# Side-chain swaps in a minibinder against a bacterial Roadblock/LAMTOR2 domain-containing protein

The target is a bacterial Roadblock/LAMTOR2 domain-containing protein.

Target sequence: MLKHLLISNDGLMIASALPTGVDEDRVGAMSAALLSLGDRAGRELARGSIDRIMIQGEKGYVIMTSSGDEAVLTIMAKPNAKLGLIFLDIKRASEALAKLI

Starting binder sequence: SDSDEEYSSFLFFQIIRAQLIAKELKKKNKGVKIAGILILPEIDPEDDGIVKLTTTVTVTNKKGNKLKKNLVSKKKLSSSQ

Backbone model:
């Protein structure tokens, strides 16, 4: 069964309803553009610098944040995801990396 | 739940690894402007105890060429059994 191939370390990727249309370069560009516009909107609306942008759709979430100075982190999540835990994971990971520098 | 906490820990580790890879790729490829990190979770419907995280780190150099590194990590989550 395909479960065994997923456990192997061969890098095989199982197609799902969402990933077949996912272009990593296009996702990165869209995320950066949304974060830039969101940052401007946050300043215009007196909310300061943004932490993240979240898109909520029928099939789940797309969470976008800046990671470090020059990286964009995009995480896809299912509708039943524990968003608070995801946000905490992102925050703690960023703090941990900052202390390593 | 226990499985939620295990998933959270697994995701945390993948975020850390992805950020370190992005930092390394940008360091080795001077002039990189933006690194993109995509983490795509999948769960096998016939084995709901296994979560697969496919992490793609993409950097674009000054010439417009794209460099990509993929990571696939799998974790069997505890069942309530």
């Amino acid at each position: 069964m395909l479960k065994h191939l997923l456990i192997s370390n061969d890098g095989l990727m199982i197609a799902s309803a969402l990933p077949t249309g996912v272009d990593e370069d296009r996702v990165g560009a869209m995320s950066a553009a949304l974060l830039s516009l969101g940052d401007r909107a946050g300043r215009e609306l007196a909310r300061g610098s943004i932490d993240r942008i979240m898109i909520q759709g029928e099939k789940g979430y797309v969470i976008m944040t800046s990671s470090g100075d020059e990286a964009v982190l995009t995480i896809m999540a299912k509708p039943n995801a524990k968003l608070g835990l995801i946000f905490l994971d992102i925050k703690r990971a960023s703090e941990a990396l900052a202390k390593l520098i | 739940s226990d499985s939620d906490e295990e998933y959270s820990s697994f995701l945390f580790f993948q975020i850390i690894r992805a950020q370190l890879i992005a930092k390394e790729l940008k360091k080795k490829n001077k002039g990189v402007k933006i690194a993109g990190i995509l983490i795509l979770p999948e769960i096998d419907p016939e084995d709901d105890g296994i979560v697969k995280l496919t992490t793609t780190v993409t950097v674009t150099n000054k010439k417009g060429n794209k460099l990509k590194k993929n990571l696939v990590s799998k974790k069997k989550l505890s069942s309530s059994q």

All structures and binding effects here are predictions, not measurements, and may be mistaken.

## p.Lys26Ser

Lys26 lies in the binder's first helix and has no assignable contacts, because the starting design cannot be placed reliably on the target. With serine here, affinity is expected to stay about the same. The placement remains uncertain, and the starting sequence continues as the working design.

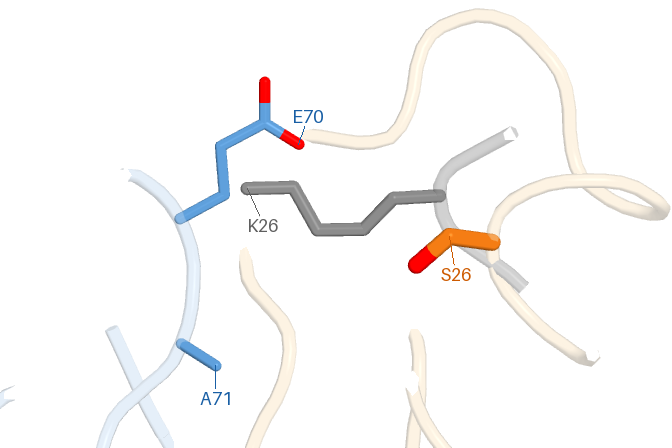
The p.Lys26Ser swap with target Glu70 and Ala71; close-ups show the old side chain in gray, the new one in orange and target residues in blue. Here and below, any dashes link polar atoms that lie close in one sampled model; only those that persist from model to model count as bonds in the text.

## p.Leu38Asn/p.Lys66Gln

Binder Leu38 sits in the first strand and Lys66 in the third, neither with known partners. Together, the swaps are expected to reduce affinity, and both are dropped. One makes a hydrophobic position polar and the other removes a charge, but no dependable binding mode emerges to show which matters.

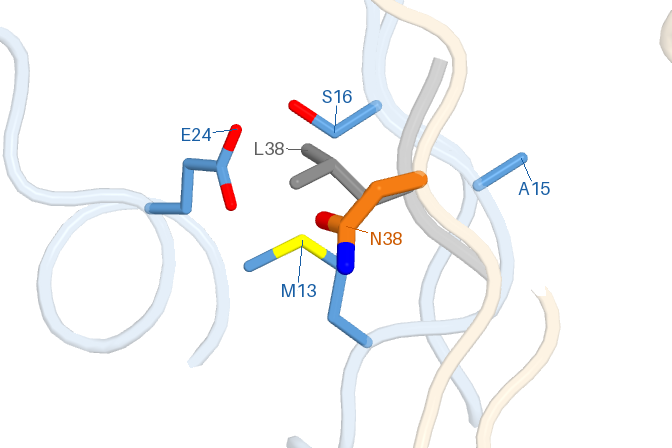
The p.Leu38Asn swap with target Met13, Ala15, Ser16 and Glu24, the old binder overlaid on the new pose.

## p.Leu38Tyr/p.Lys74His

This design gives binder Leu38 an aromatic ring and replaces Lys74 in the third strand with histidine. Again, the original contacts are unknown. The pair is expected to reduce affinity and is set aside. The complex is still too uncertain to offer an explanation.

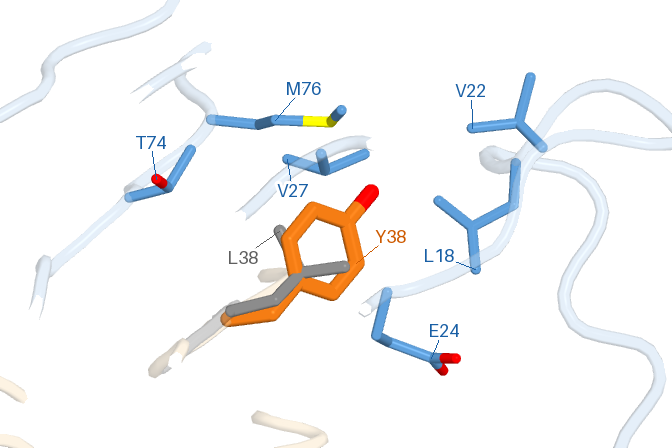
The p.Leu38Tyr swap with target Leu18, Val22, Glu24, Val27, Thr74 and Met76.

## p.Leu11Glu

Leu11, in the binder's first helix, likewise has no established partner. Glutamate is expected to reduce affinity, so leucine stays. A charge may be unwelcome at a hydrophobic position, although no reliable model of the contacts supports that inference.

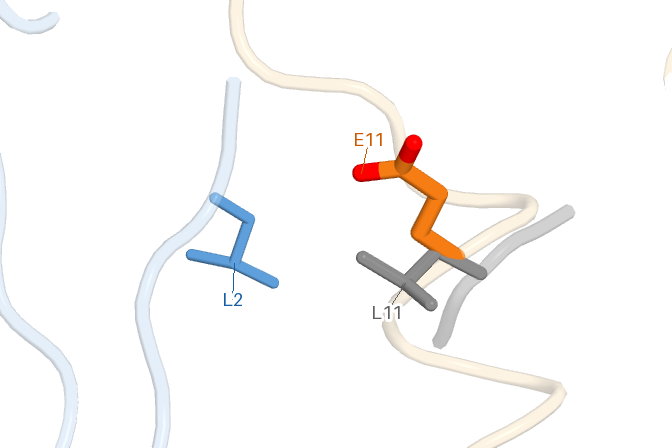
The p.Leu11Glu swap with target Leu2, the old binder overlaid on the new pose.

## p.Phe12Tyr/p.Leu40Ile

Binder Phe12 belongs to the first helix and Leu40 to the first strand, both so far without defined contacts. The combination is expected to enhance affinity and becomes the working design.

The binder now takes up a credible position. Tyr12 lies against Asp89, Arg92 and Ala93 on a target helix, while Ile40 meets target Pro19, Val22 and Met76. Tyrosine's hydroxyl may suit the partly charged surroundings, and β-branched isoleucine favors strands. Either swap, or both, could be responsible.

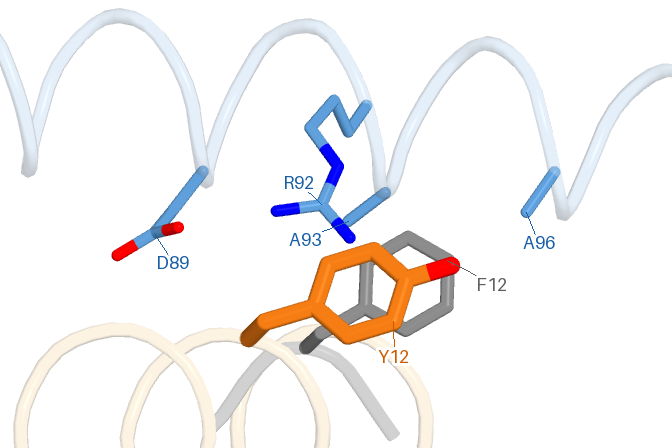
The p.Phe12Tyr swap with target Asp89, Arg92, Ala93 and Ala96.

## p.Leu11Met

In the working design, binder Leu11 rests against Ile86 of the target helix. Methionine is expected to reduce affinity and is not retained. It only grazes target Ile75 and Asp89, and a new salt bridge from binder Asp4 to target Lys82 evidently does not compensate. The flexible, unbranched chain probably fits this hydrophobic spot less snugly than leucine.

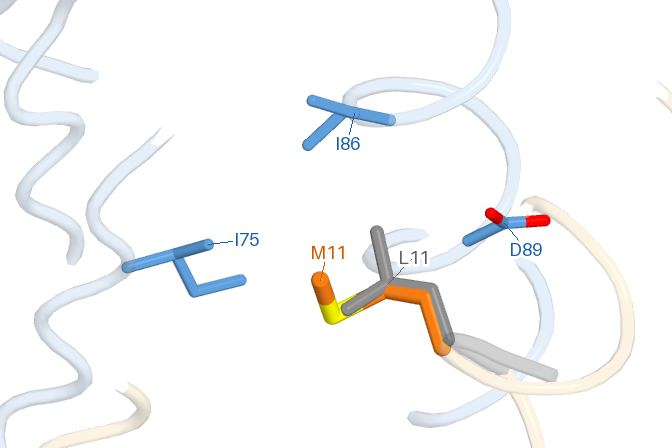
The p.Leu11Met swap with target Ile75, Ile86 and Asp89.

## p.Pro41Val/p.Lys74Gln

Pro41 ends the binder's first strand against target Met76, while binder Lys74 brushes target Met1, Leu2 and Lys3. Swapping both is expected to reduce affinity, leaving the working design unchanged.

Val41 forms a backbone hydrogen bond with Met76, and Gln74 has no lasting contact. The binder shifts, with Asp4 gaining target Lys82 and Leu85, and Leu11 gaining Asp89. However, binder Ile15 and Ile39 lose target Ile75, and Leu38 loses Val27. This lost packing may outweigh the gains, but it cannot be assigned to either swap.

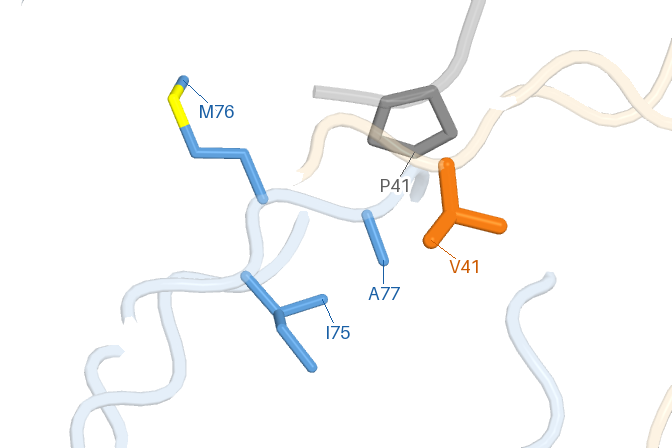
The p.Pro41Val swap with target Ile75, Met76 and Ala77.

## p.Ile15Val

From the binder's first helix, Ile15 reaches Ile75 on a target strand and Asp89, Ile90 and Ala93 on the target helix. Shortening it to valine is expected to reduce affinity, and isoleucine is kept. Val15 touches only Ala93, although binder Gln19 gains a hydrogen bond to target Ser94. The missing methyl group seems necessary to fill the space between the target's strand and helix.

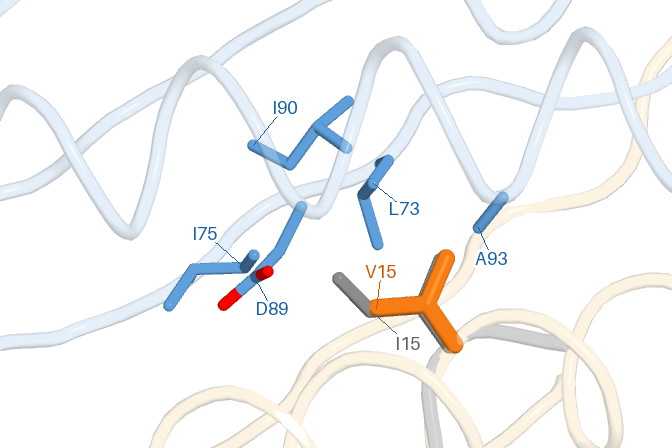
The p.Ile15Val swap with target Leu73, Ile75, Asp89, Ile90 and Ala93.

## p.Ile39Val/p.Lys69Leu

Binder Ile39, in the first strand, contacts target Leu73 and Ile75 and forms backbone hydrogen bonds with Thr74 and Met76. Lys69, in the third strand, has no persistent target contact. This design is expected to reduce affinity sharply and is discarded.

The binder can no longer be placed with confidence. Valine may weaken the packing beside the paired strands, and leucine may disturb the binder's own fold, but this design cannot separate the two.

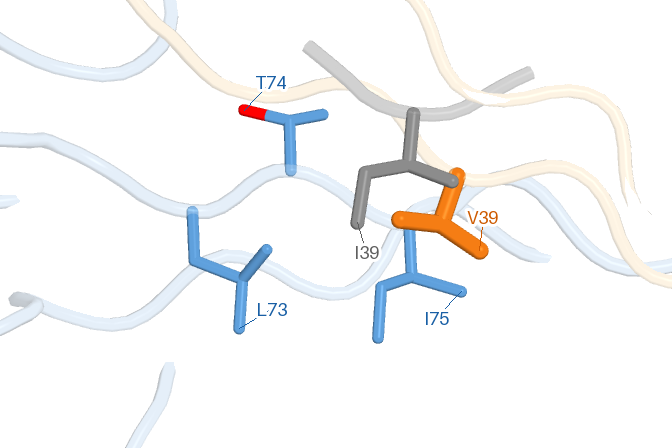
The p.Ile39Val swap with target Leu73, Thr74 and Ile75.

## p.Thr56Lys/p.Lys68Asn

Thr56, in the binder's second strand, touches target Glu24. Lys68, in the third, forms salt bridges with target Glu24 and Asp25, lies against Met13 and Glu24, and makes a backbone hydrogen bond with Gly11. The two swaps are expected to reduce affinity, and neither is adopted.

Lys56 forms its own salt bridge with Glu24, but Asn68 loses hold of the target. The binder moves, separating its Leu38, Ile39 and Ile40 from target Glu24, Leu73 and Pro19, respectively. A positive charge at position 56 apparently cannot substitute for one at 68.

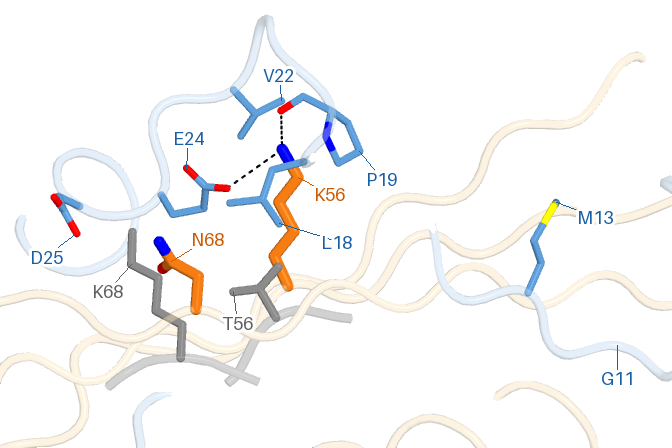
The p.Thr56Lys/p.Lys68Asn swaps with target Gly11, Met13, Glu24, Asp25 and neighboring residues.

## p.Ile39Val

Here binder Ile39, which lies against target Leu73 and Ile75, is shortened on its own. The swap is expected to reduce affinity and is not carried forward. Val39 preserves the backbone bonds and the Ile75 contact but no longer reaches Leu73, which probably explains the cost. The larger predicted loss in the earlier pair suggests that p.Lys69Leu also contributes there.

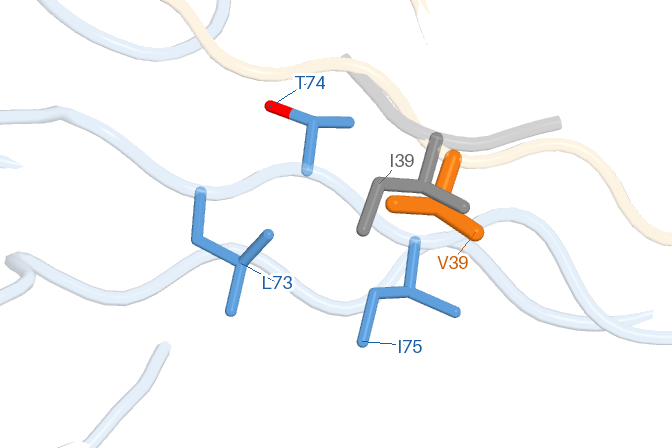
The p.Ile39Val swap with target Leu73, Thr74 and Ile75.

## p.Ile43Ser

Ile43, in the loop after the binder's first strand, makes only glancing contact with target Lys78. Serine is expected to enhance affinity and enters the working design.

Ser43 is just as marginal a contact. Binder Pro41 now reaches Lys78, while binder Thr54 loses target Ala17. A small polar residue may suit this loop better than a hydrophobic one with little to bury against, though the contacts alone do not settle the reason.

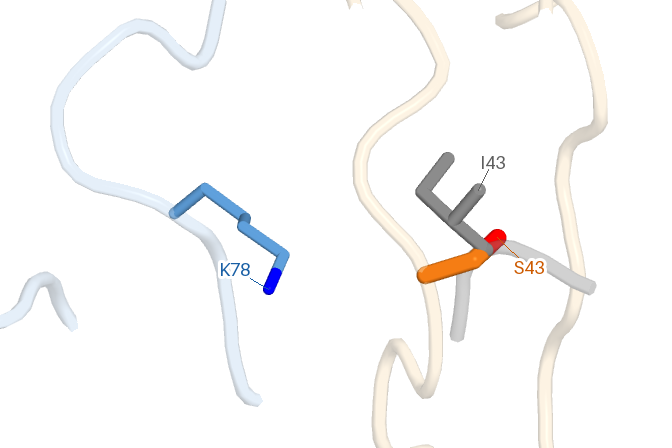
The p.Ile43Ser swap with target Lys78.

## p.Gln19Ile

Gln19, in the binder's first helix, hydrogen-bonds to target Ser67 and leans on Leu97. Isoleucine is expected to enhance affinity, and the working design takes it up.

Ile19 packs against both residues. Binder Ile16 also gains contact with Leu97, while binder Ala35 loses target Ala71. Fuller hydrophobic cover of Leu97 is probably worth more than the lost hydrogen bond.

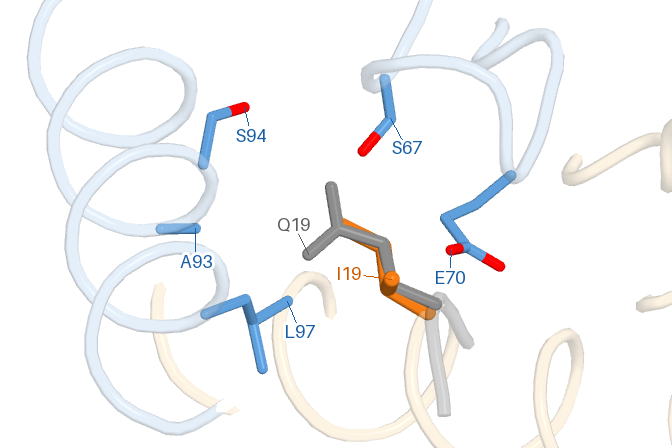
The p.Gln19Ile swap with target Ser67, Glu70, Ala93, Ser94 and Leu97.

## p.Lys23Glu

One helical turn further on, binder Lys23 lies against target Glu70 and forms a salt bridge with it. Reversing the charge is expected to reduce affinity, so lysine remains.

Glu23 puts a negative charge close to Glu70, and repulsion probably loosens this end of the helix. In keeping with that, binder Ile19 loses target Ser67, and Lys26 loses its hydrogen bonds to the backbone of target Asp69 and Glu70.

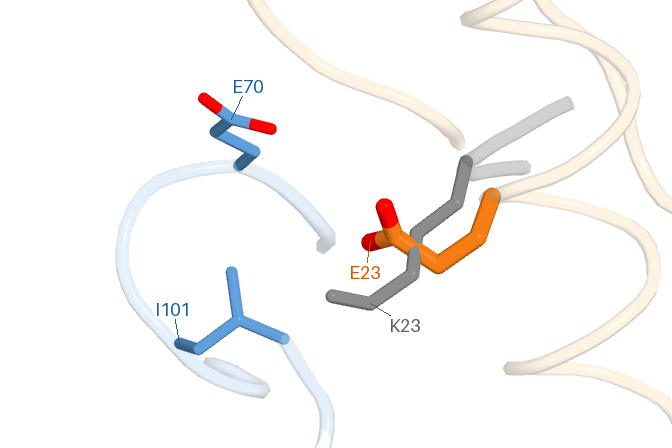
The p.Lys23Glu swap with target Glu70 and Ile101.

## p.Lys68Arg

Binder Lys68 lies along target Glu24 and pairs with the charges of both Glu24 and Asp25. Arginine is expected to leave affinity essentially unchanged, and the working design keeps lysine. Arg68 bridges only to Asp25, while binder Ala35 regains target Ala71. Retaining a positive charge at this acidic patch seems to matter more than the exact pairing.

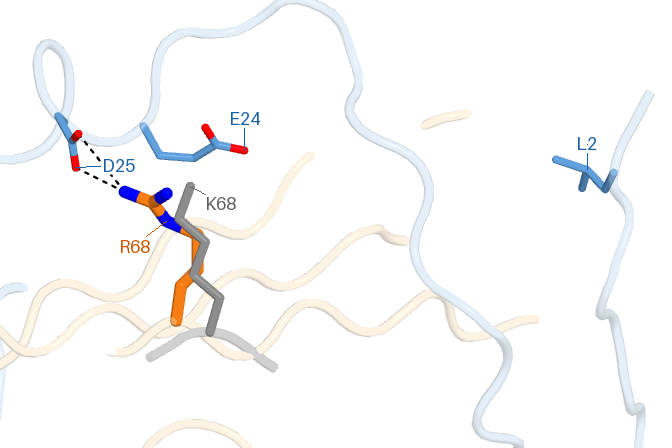
The p.Lys68Arg swap with target Leu2, Glu24 and Asp25.

## p.Pro41Gly/p.Glu42Asn

Binder Pro41 now contacts target Met76 and Lys78, whereas the adjoining loop residue Glu42 has no regular partner. This pair of swaps is expected to reduce affinity greatly and is abandoned.

Gly41 scarcely meets Met76, and Asn42 only skims Lys78. As the binder shifts, its Ile15 and Ile39 lose target Ile75, and Ile40 exchanges Val22 for Leu18, although Leu11 gains Asp89. Glycine plausibly leaves the strand end flexible and underpacked, but the lost charge at position 42 may also count.

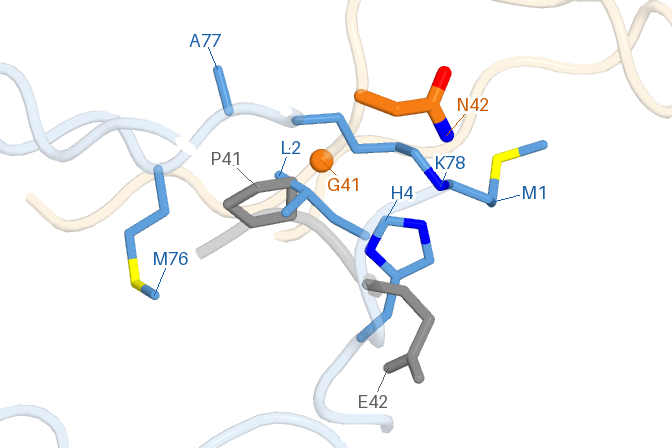
The p.Pro41Gly/p.Glu42Asn swaps with target Met76, Ala77, Lys78 and neighboring residues.

## p.Lys26His

Binder Lys26 hydrogen-bonds to the backbone of target Asp69 and Glu70 and forms a salt bridge with Glu70. Histidine is expected to reduce affinity and is not kept.

His26 makes only faint contact with Glu70, though binder Ala35 recovers target Ala71. Shorter and mostly uncharged, histidine probably cannot reproduce lysine's interactions. The earlier serine swap may have made little difference because that binder had no settled interface to lose.

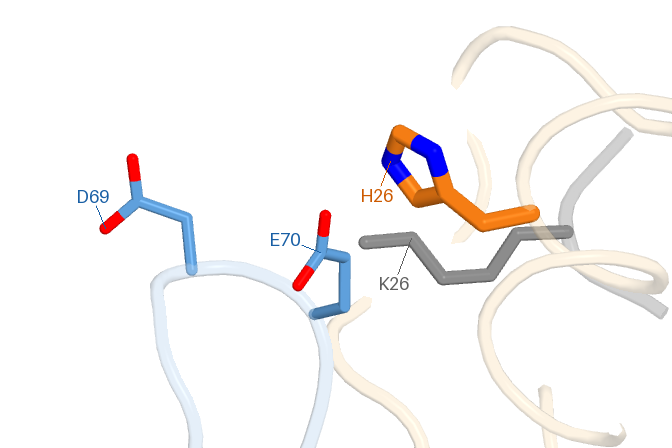
The p.Lys26His swap with target Asp69 and Glu70.

## p.Pro41Ile/p.Thr54Ser

Binder Pro41 rests on target Met76 and Lys78, while Thr54, in the second strand, no longer has a steady target contact. Replacing both is expected to enhance affinity, and this becomes the working design.

Ile41 forms a backbone hydrogen bond with Met76 and reaches target Ile75, Ala77 and Ile86. Ser54 stays clear of the target. The binder shifts so that Asp4 pairs with target Lys82, and Asp4 and Tyr7 meet Leu85. Meanwhile, binder Ser8, Ile15 and Leu38 lose Leu85, Ile75 and Val27, respectively.

Valine at position 41 makes the same backbone bond without this packing, so isoleucine's extra reach is a likely source of the gain. The accompanying swaps differ, however, and a contribution from Ser54 cannot be excluded.

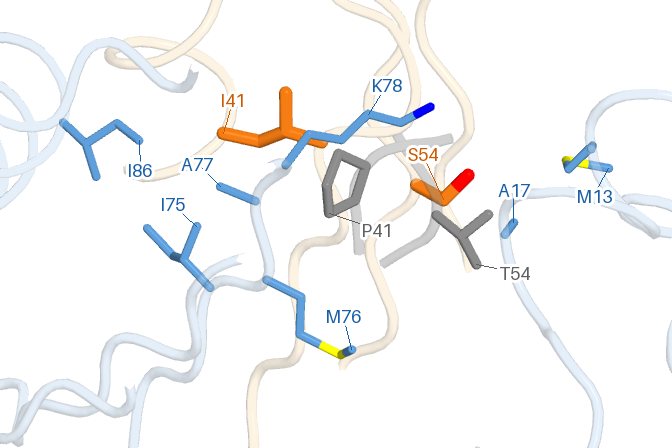
The p.Pro41Ile/p.Thr54Ser swaps with target Ile75, Met76, Ala77, Ile86 and neighboring residues.

## What the predictions favor at this target

The best design overall carries p.Phe12Tyr/p.Gln19Ile/p.Leu40Ile/p.Pro41Ile/p.Ile43Ser/p.Thr54Ser. It has a confidently modelled interface and is expected to bind far more strongly than the starting design.

Final binder sequence: SDSDEEYSSFLYFQIIRAILIAKELKKKNKGVKIAGILIIIESDPEDDGIVKLSTTVTVTNKKGNKLKKNLVSKKKLSSSQ

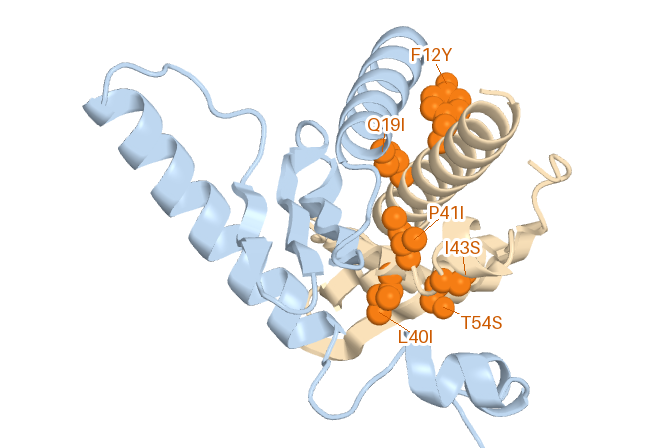
The whole final complex, with the target in pale blue, the binder in pale orange and side chains that differ from the start as orange spheres.

The predictions favor a binder that pairs with a target strand and covers the neighboring helix. Binder Ala35, Ile37, Ile39 and Ile41 make backbone hydrogen bonds along the target strand from Glu70 to Met76. Isoleucine suits position 39, where it reaches target Leu73, and appears to suit 41, where it reaches Ile75 and Ile86. Binder Leu38 and Ile40 cover target Met76.

On the binder's helix, Leu11, Tyr12, Ile15, Ile16 and Ile19 follow the target helix from Ile86 to Leu97. Branched hydrophobic side chains are favored at 11, 15 and 19, and tyrosine fits beside target Asp89 and Arg92. The loop prefers serine to isoleucine at binder position 43.

At the edges, the models favor complementary charges: lysine at binder positions 23 and 26 for target Glu70, and lysine or arginine at 68 for the Glu24 and Asp25 patch. Binder Asp4 and Glu46 pair with target Lys82, though neither is varied here.

The predictions argue against shortening binder Ile15 or Ile39, replacing Leu11 with methionine or glutamate, placing an acid at 23, or giving up the charge at 26. Glycine at 41, asparagine at 68 and leucine at 69 also look unfavorable, although each appears only alongside another swap.